# Nanobody substitutions against Onchocerca volvulus glutathione S-transferase 1

The target is the C-terminal domain of glutathione S-transferase 1 from Onchocerca volvulus.

Target sequence: NDWEEAKIMAVVLNIDELFQKLIPWTHEKNTTKKAELFRNLSESDVMPFLGRYEKFLKESTTGHIVGNKVSVADLTVFNMLMTLDDEVKLEEYPQLASFVNKIGQMPGIKEWIKKRPKTYF

Starting nanobody, numbered sequentially along the chain: QVQLQESGGGLVQPGSSLRLSCAASGFDFDFLYEAWVRQAPGKGPEWVSSINTIIGTPWYATSVKGRFSISRDNPSKTLYLQMNSLRPEDSAVYYCARSPFFLLLRGGGYRGQGTQVTVSS

Backbone model:
Amino acid sequence: NDWEEAKIMAVVLNIDELFQKLIPWTHEKNTTKKAELFRNLSESDVMPFLGRYEKFLKESTTGHIVGNKVSVADLTVFNMLMTLDDEVKLEEYPQLASFVNKIGQMPGIKEWIKKRPKTYF
Amino acid sequence: QVQLQESGGGLVQPGSSLRLSCAASGFDFDFLYEAWVRQAPGKGPEWVSSINTIIGTPWYATSVKGRFSISRDNPSKTLYLQMNSLRPEDSAVYYCARSPFFLLLRGGGYRGQGTQVTVSS
Repeated sequence: NDWEEAKIMAVVLNIDELFQKLIPWTHEKNTTKKAELFRNLSESDVMPFLGRYEKFLKESTTGHIVGNKVSVADLTVFNMLMTLDDEVKLEEYPQLASFVNKIGQMPGIKEWIKKRPKTYF
Repeated sequence: QVQLQESGGGLVQPGSSLRLSCAASGFDFDFLYEAWVRQAPGKGPEWVSSINTIIGTPWYATSVKGRFSISRDNPSKTLYLQMNSLRPEDSAVYYCARSPFFLLLRGGGYRGQGTQVTVSS
């Protein structure tokens, strides 16, 4: 419905803002500068992102970000978590950890993760 | 089988414009993020621009912001890069990259063979 679509778009926009801030970090090849870029974003942006969606999922009755079935909101949050995979350990975020496993085990997504090209872009 | 094909490159003088295109075929689902990446001889890949296909928000590397414009024709799923005020340092092979599920920040997207852009006086 229109409210669910608005909520989905709000999540996409929220994650898009974090994505834009992470771009310098993701494309930095110097290991020392890359670590510094991530450290600068960790408290201001990454940790608030993790806390927000951990709380959201804790309060959810469906295990989805919006509504009761998978949507682009779920995929967008999942994509961000996979982007942060090497820098963020989810042991302090059990709802996000469960969510990542649930989405990652979906047949289409599971097969894509297994088969995806390993080229940097 | 997914195939991406870049076109529109060439040899031009500084200050010139070029428009790159990326056609896609052989796919059965939508791509969430699409990007242009370039690679000069002897250097690693450099991210140029991305677009979120859901909301249409463009992102640009600092080196090209204000000069380049990314866009997408949603019906044909053709990705474009309008390059204005070209400089010799823009010379590179330009690749489009697309991913169905992942932000192209981790790699693992499809890319084509590239199109050569050479800016020389």

All structures and binding outcomes here are computed predictions, not laboratory measurements.

## The CDR2 and CDR3 loops

Round 1. How does T57S alter the interaction between binder and target?

Prediction: The interaction is enhanced, and this variant becomes the incumbent, the design on which further substitutions are made. Binder Thr57, in CDR2, only grazes target Asp16 and Gln20, whereas serine hydrogen-bonds to both. Without threonine's methyl group, the hydroxyl probably orients more freely, which appears to outweigh lost CDR3 contacts with target Asn79 and Phe19.

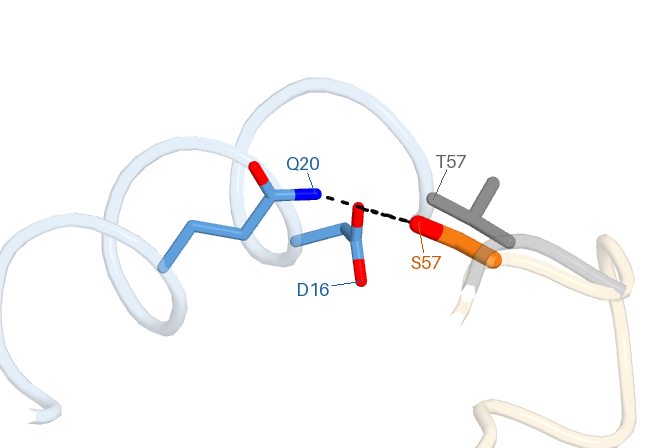
T57S beside target Asp16 and Gln20, with the old side chain gray, the new one orange and target residues blue. Here and below, any dashes link polar atoms that lie close in one sampled model; the text counts only contacts that most of the models share.

Round 2. True or false: relative to the incumbent, L103F would favor binding.

Prediction: False; modelled binding is about the same, so Leu103 stays. This CDR3 leucine lies against target Phe19 and Asn79. With phenylalanine the pose shifts: the ring meets target Phe121 and binder Gly108 forms a backbone hydrogen bond with target Pro117, but binder Phe102 leaves target Phe78, Met82 and Trp112. Gains and losses may cancel.

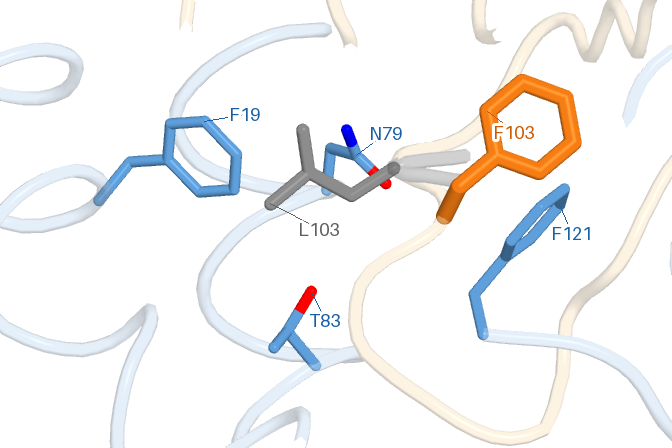
L103F with target Phe19, Asn79, Thr83 and Phe121.

Round 3. Would you expect I54T, W59Y and F101L together to destabilize the complex?

Prediction: No, the complex is likely stabilized, and all three are carried forward. In CDR2, position 54 trades target Val72 for Met9 and Val12, while Tyr59 preserves tryptophan's packing and its hydrogen bond to target Asp16. The backbone of binder Pro58 gains a bond to target Gln20. In CDR3, position 101 leaves target Leu75 and adds Phe78 and Ile113. This round alone cannot divide the credit.

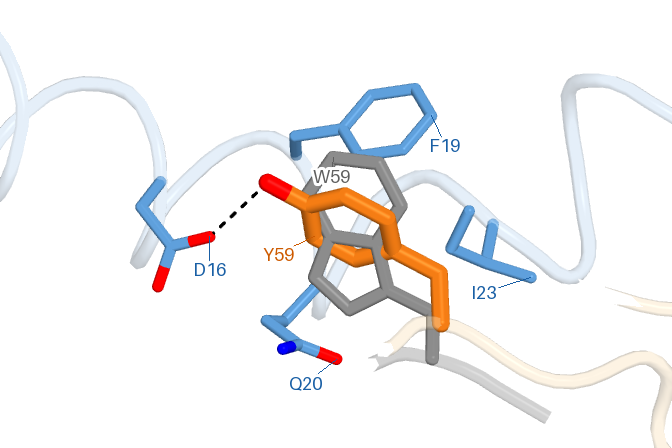
W59Y with target Asp16, Phe19, Gln20 and Ile23.

Round 4. Rate I55T as positive, negative or null for affinity.

Prediction: Negative, most likely, so Ile55 stays. This CDR2 side chain covers target Val12, Leu13 and Asp16. Threonine hydrogen-bonds to Asp16, as binder Asn52 now does, but packs only against Leu13, and CDR3 contacts with target Ile113 and Pro117 lapse. Nonpolar coverage seems worth more here than added hydrogen bonds.

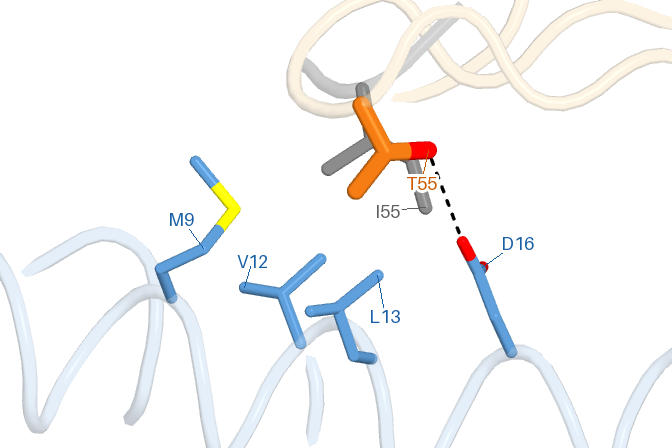
I55T with target Met9, Val12, Leu13 and Asp16.

## Around target Trp112, Asp86 and Asp16

Round 5. In which direction does Y110W shift affinity?

Prediction: Downward; affinity is expected to drop, and the incumbent stands. Tyr110 in CDR3 rests on target Trp112 and Pro117, while tryptophan finds no lasting contact, perhaps because its larger ring fits poorly. Binder Arg106 also loses its salt bridge to target Asp85, and new contacts with target Thr76 and Asn79 apparently fail to compensate.

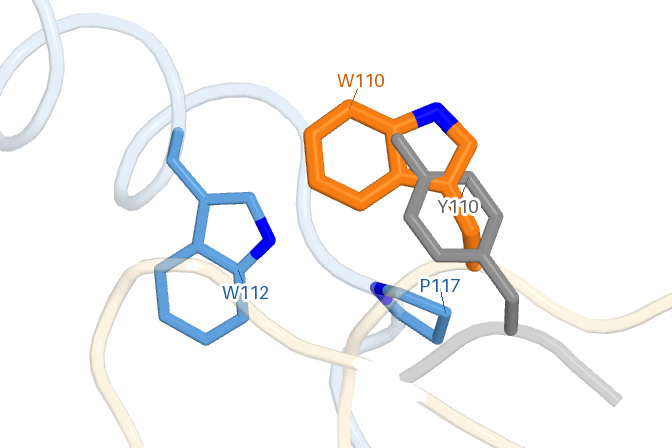
Y110W with target Trp112 and Pro117.

Round 6. Is the variant combining I55G, L101F and R106F predicted to improve on the incumbent?

Prediction: No, it is a large step backward and is set aside. No reliable pose emerges, so only the old contacts offer clues. Glycine removes the side chain covering target Val12, Leu13 and Asp16, and phenylalanine at CDR3 position 106 cannot form arginine's salt bridges to target Asp85 and Asp86. Binder position 101 also grows within a hydrophobic patch. No single substitution can be blamed.

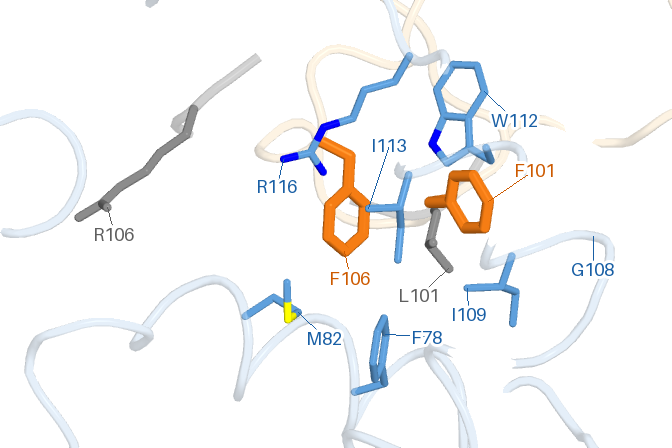
R106F and L101F laid onto the earlier design's pose, with target Phe78, Met82, Ile109, Trp112, Ile113 and Arg116.

Round 7. How does Y59W alone alter the interaction?

Prediction: The interaction is diminished, so Tyr59 stays. Both rings lie against target Asp16, Phe19, Gln20 and Ile23, but here tryptophan lacks the hydrogen bond to Asp16. Binder Ile55, Pro58 and Leu101 also lose their respective contacts with target Val12, Gln20 and Ile113. Since tryptophan does bond to Asp16 in the design entering round 3, tyrosine's advantage may lie partly in how its smaller ring accommodates its neighbors.

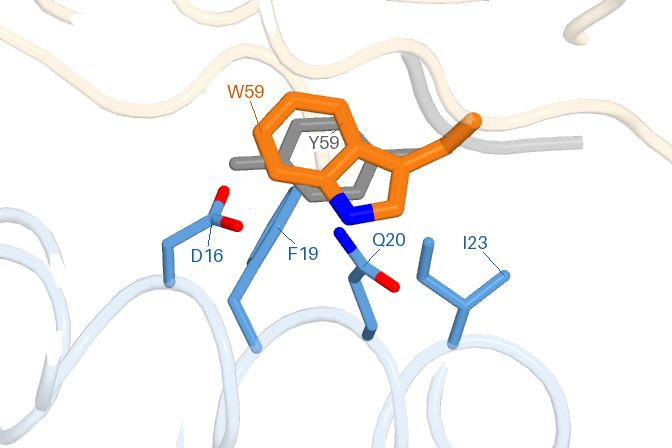
Y59W with target Asp16, Phe19, Gln20 and Ile23.

Round 8. True or false: Y59W, L103F and R106Y together would favor binding.

Prediction: False; they are expected to disfavor it, and none is kept. Binder Trp59 again lacks the bond to target Asp16. In CDR3, position 103 exchanges a backbone hydrogen bond to target Asn79 for contact with Phe19, and Tyr106 leans on target Thr83 in place of the salt bridges to Asp85 and Asp86. Because Y59W is unfavorable alone, the cost of the other two is uncertain.

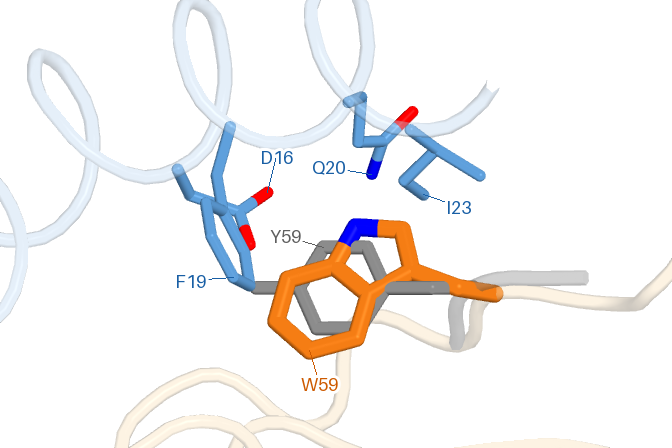
Y59W in the combined variant, with target Asp16, Phe19, Gln20 and Ile23.

## The target helices bearing Asn79 and Gln20

Round 9. Would you expect L32I, L101V and F102V together to destabilize the complex?

Prediction: Yes, the complex is likely destabilized by a wide margin, and the incumbent stands. Ile32 in CDR1 sits more firmly on target Val72 and Leu75, but binder Val101 loses target Ile113 and the backbone bond to Asn79. Where binder Phe102 spans target Phe78, Asn79, Met82 and Arg116, valine reaches only Trp112. Shrinking adjacent CDR3 side chains plausibly leaves this surface underfilled, though their effects are not separated.

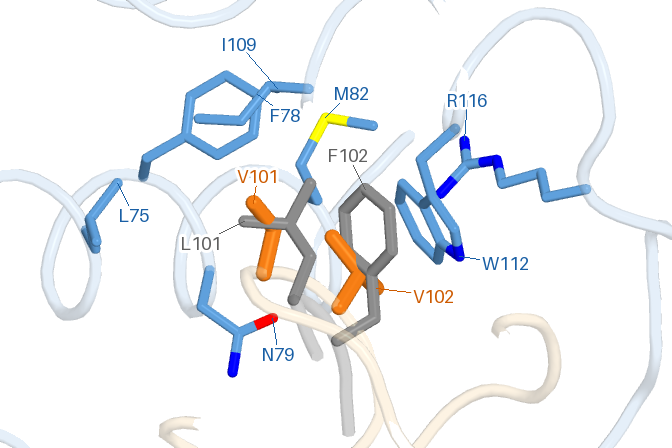
L101V and F102V with target Leu75, Phe78, Asn79, Met82, Ile109, Trp112 and Arg116.

Round 10. Is S57A positive, negative or null for affinity?

Prediction: Negative, most likely, so Ser57 stays. Alanine lacks the hydroxyl that bonds to target Asp16 and merely brushes that residue. With no other contact changing, the missing hydrogen bond is the probable cause.

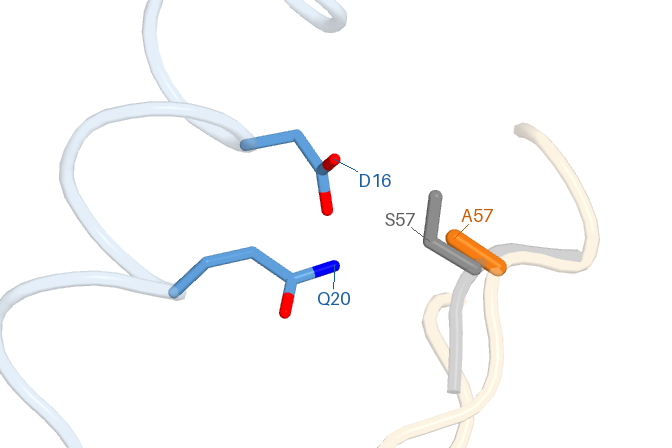
S57A with target Asp16 and Gln20.

Round 11. Which way does L32S move affinity?

Prediction: Downward; affinity likely drops, and Leu32 is retained. This CDR1 leucine only skims target Val72, Leu75 and Asn79, and serine makes no persistent contact. Yet binder Thr54, Pro58 and Leu101 each lose a contact too, suggesting that leucine's bulk helps support the other loops.

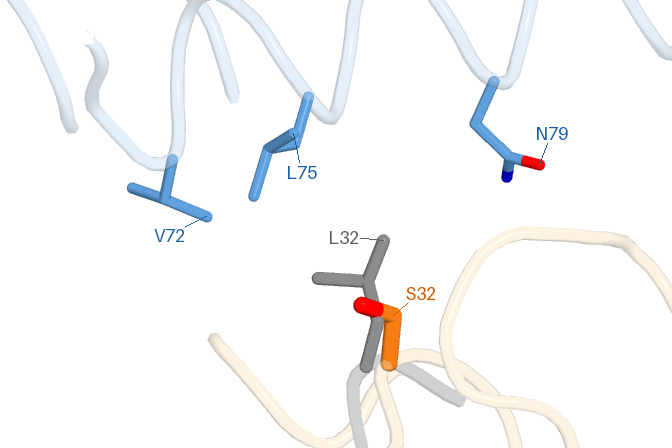
L32S with target Val72, Leu75 and Asn79.

Round 12. Is the F102H variant predicted to be an improvement on the incumbent?

Prediction: No, it is a major step backward and is dropped. Binder Phe102 nestles among target Phe78, Asn79, Met82 and Arg116, whereas the histidine variant cannot be placed with confidence. A smaller, more polar ring probably suits this largely nonpolar site poorly.

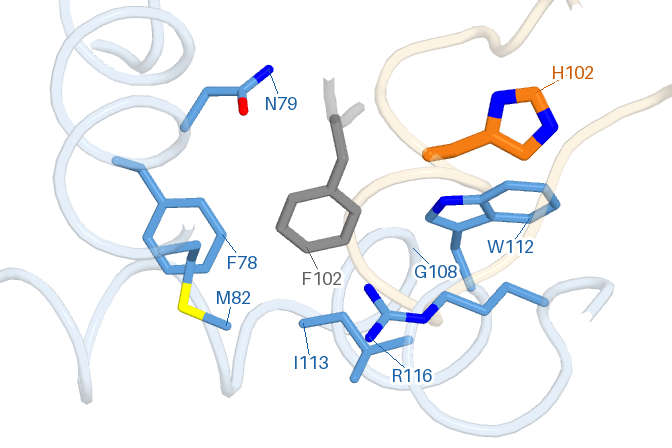
F102H laid onto the earlier design's pose, with target Phe78, Asn79, Met82, Trp112, Ile113 and Arg116.

## The target's C-terminal loop and helical face

Round 13. What does S99Y do to the interaction?

Prediction: The interaction is diminished, so Ser99 stays. This CDR3 serine hardly reaches target Trp112. Tyrosine lies against target Phe121 and hydrogen-bonds to its backbone, and binder Tyr95 and Arg111 join it there, while binder Leu101 loses target Ile113. The contacts, mostly gains, do not readily explain the result.

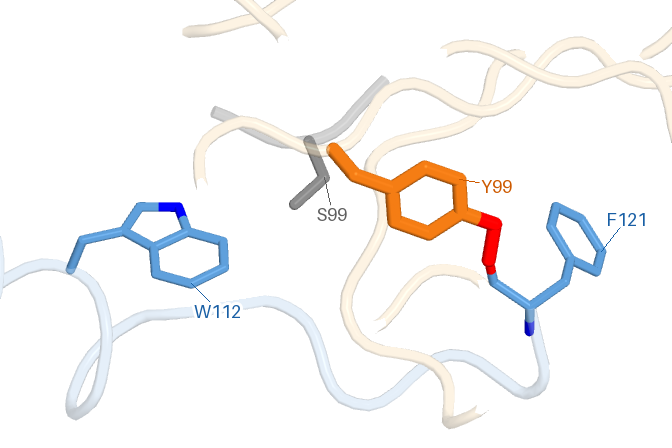
S99Y with target Trp112 and Phe121.

Round 14. True or false: T54I, Y59F and F102T together would favor binding.

Prediction: False; computed binding weakens, and the incumbent stands. Binder Ile54 adds contact with target Val72, but Phe59 has no hydroxyl to offer target Asp16. Binder Thr102 bonds to target Asn79 through its backbone while surrendering phenylalanine's packing. Either loss could matter, and neither is tested alone.

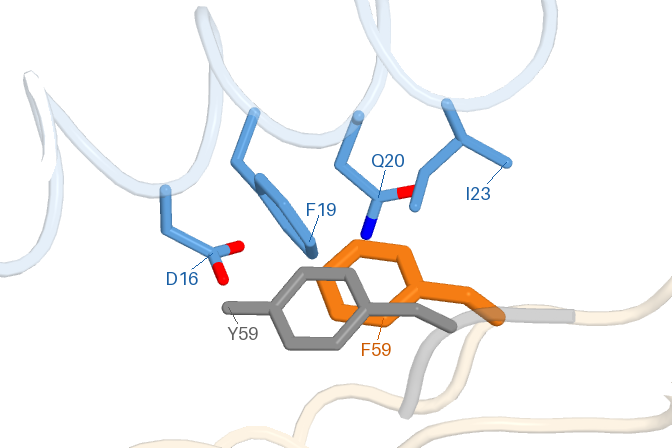
Y59F with target Asp16, Phe19, Gln20 and Ile23.

Round 15. Would you expect Y110S to destabilize the complex?

Prediction: Yes, the complex is likely destabilized, so Tyr110 stays. Serine gives up the ring's contacts with target Trp112 and Pro117, although binder Ser99 now meets Trp112. Taken with round 5, this suggests a site that fits tyrosine better than either a larger or a much smaller side chain.

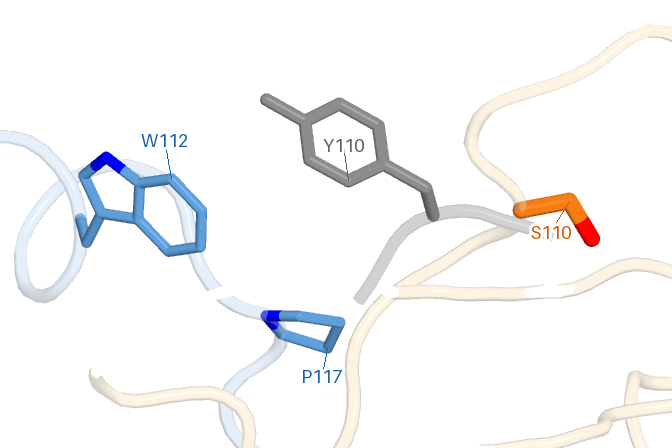
Y110S with target Trp112 and Pro117.

Round 16. Rate the combination of P100L, L101F and F102W as positive, negative or null for affinity.

Prediction: Positive, most likely, and all three enter the incumbent. Binder Leu100 keeps proline's contact with target Trp112 and adds a backbone bond to Asn79. Binder Phe101 takes over target Met82 and Arg116 from position 102, where tryptophan now reaches target Phe19, Leu22, Ile23, Thr26 and Thr83. The rearranged CDR3 plausibly buries more nonpolar surface, but the credit belongs to the set.

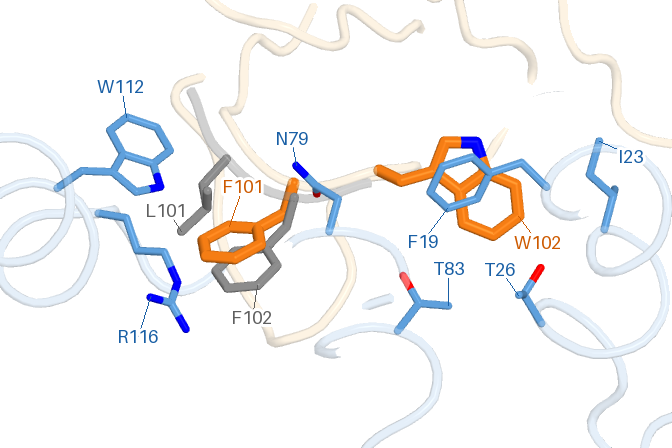
F102W and L101F, with the old binder laid onto the new pose, beside target Phe19, Ile23, Thr26, Asn79, Thr83, Trp112 and Arg116.

Round 17. In which direction does G107D shift affinity?

Prediction: Upward; affinity likely rises, and Asp107 is carried forward. Glycine at this CDR3 position only brushes the target loop from Arg116 to Thr119. Asp107 bonds through its backbone to target Arg116, replacing a bond from binder Arg106. Binder Leu105 moves from target Thr83 to Phe121, and binder Phe101 leaves target Phe78. Aspartate may restrain CDR3 or complement nearby positive charge, though no salt bridge is modelled for it.

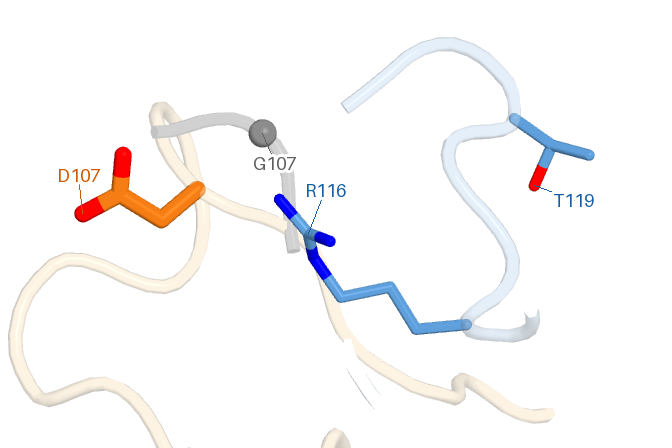
G107D with target Arg116 and Thr119.

Round 18. Is the S57T variant predicted to improve on the incumbent?

Prediction: No, it is a step backward, so Ser57 stays. Threonine forfeits serine's hydrogen bonds to target Asp16 and Gln20, mirroring round 1. Binder Pro58 loses its bond to Gln20 as well, and binder Trp102 slips off target Leu22 and Ile23. New contacts with target Phe19 and Asn79 seem insufficient to compensate.

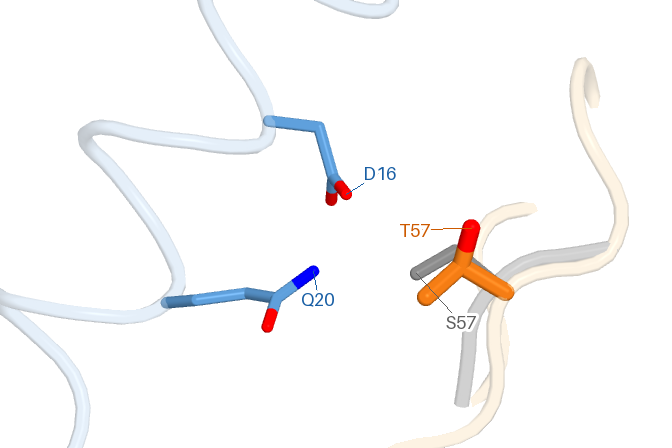
S57T with target Asp16 and Gln20.

## The whole interface

The best design is the round 17 variant, predicted to bind far better than the start. It carries I54T, T57S, W59Y, P100L, F102W and G107D, with position 101 back at phenylalanine.

Final sequence: QVQLQESGGGLVQPGSSLRLSCAASGFDFDFLYEAWVRQAPGKGPEWVSSINTTIGSPYYATSVKGRFSISRDNPSKTLYLQMNSLRPEDSAVYYCARSLFWLLLRDGGYRGQGTQVTVSS

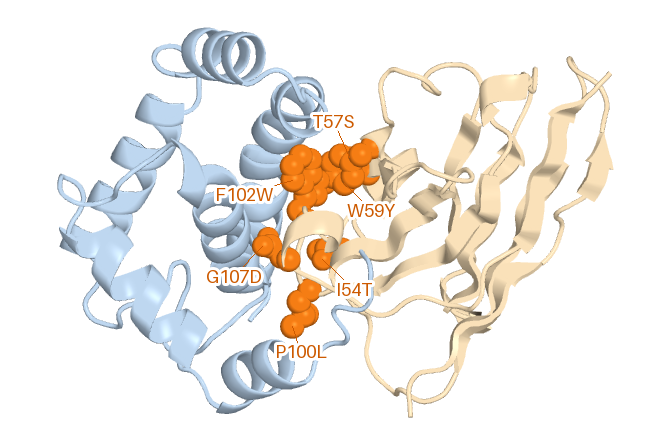
The final complex, with the target pale blue, the binder pale orange and side chains that differ from the start as orange spheres.

Against the target helix bearing Asp16 and Gln20, the predictions favor a CDR2 that combines well-placed hydroxyls with nonpolar cover: serine at 57, tyrosine at 59 and isoleucine at 55. Leucine at CDR1 position 32 appears to lend support despite its modest contact.

In CDR3, they favor large hydrophobic side chains at 100 to 102, best as leucine, phenylalanine and tryptophan together, spanning the target from Trp112 and Ile113 to Phe19 and Ile23 while their backbone bonds to Asn79. They also favor binder Asp107 beside target Arg116 and binder Tyr110 on target Trp112 and Pro117. Binder Arg106, paired with target Asp86, looks worth keeping, though it is never changed alone.

In the binder, the predictions disfavor threonine or alanine at 57, tryptophan at 59, small polar residues at 32 and 55, tyrosine at 99, and serine or tryptophan at 110. Histidine at 102 is strongly disfavored, and combinations that shrink that position also fare poorly. Overall, they favor broad hydrophobic packing with specific hydrogen bonds alongside it, and extra bonds tend not to help when they cost that packing.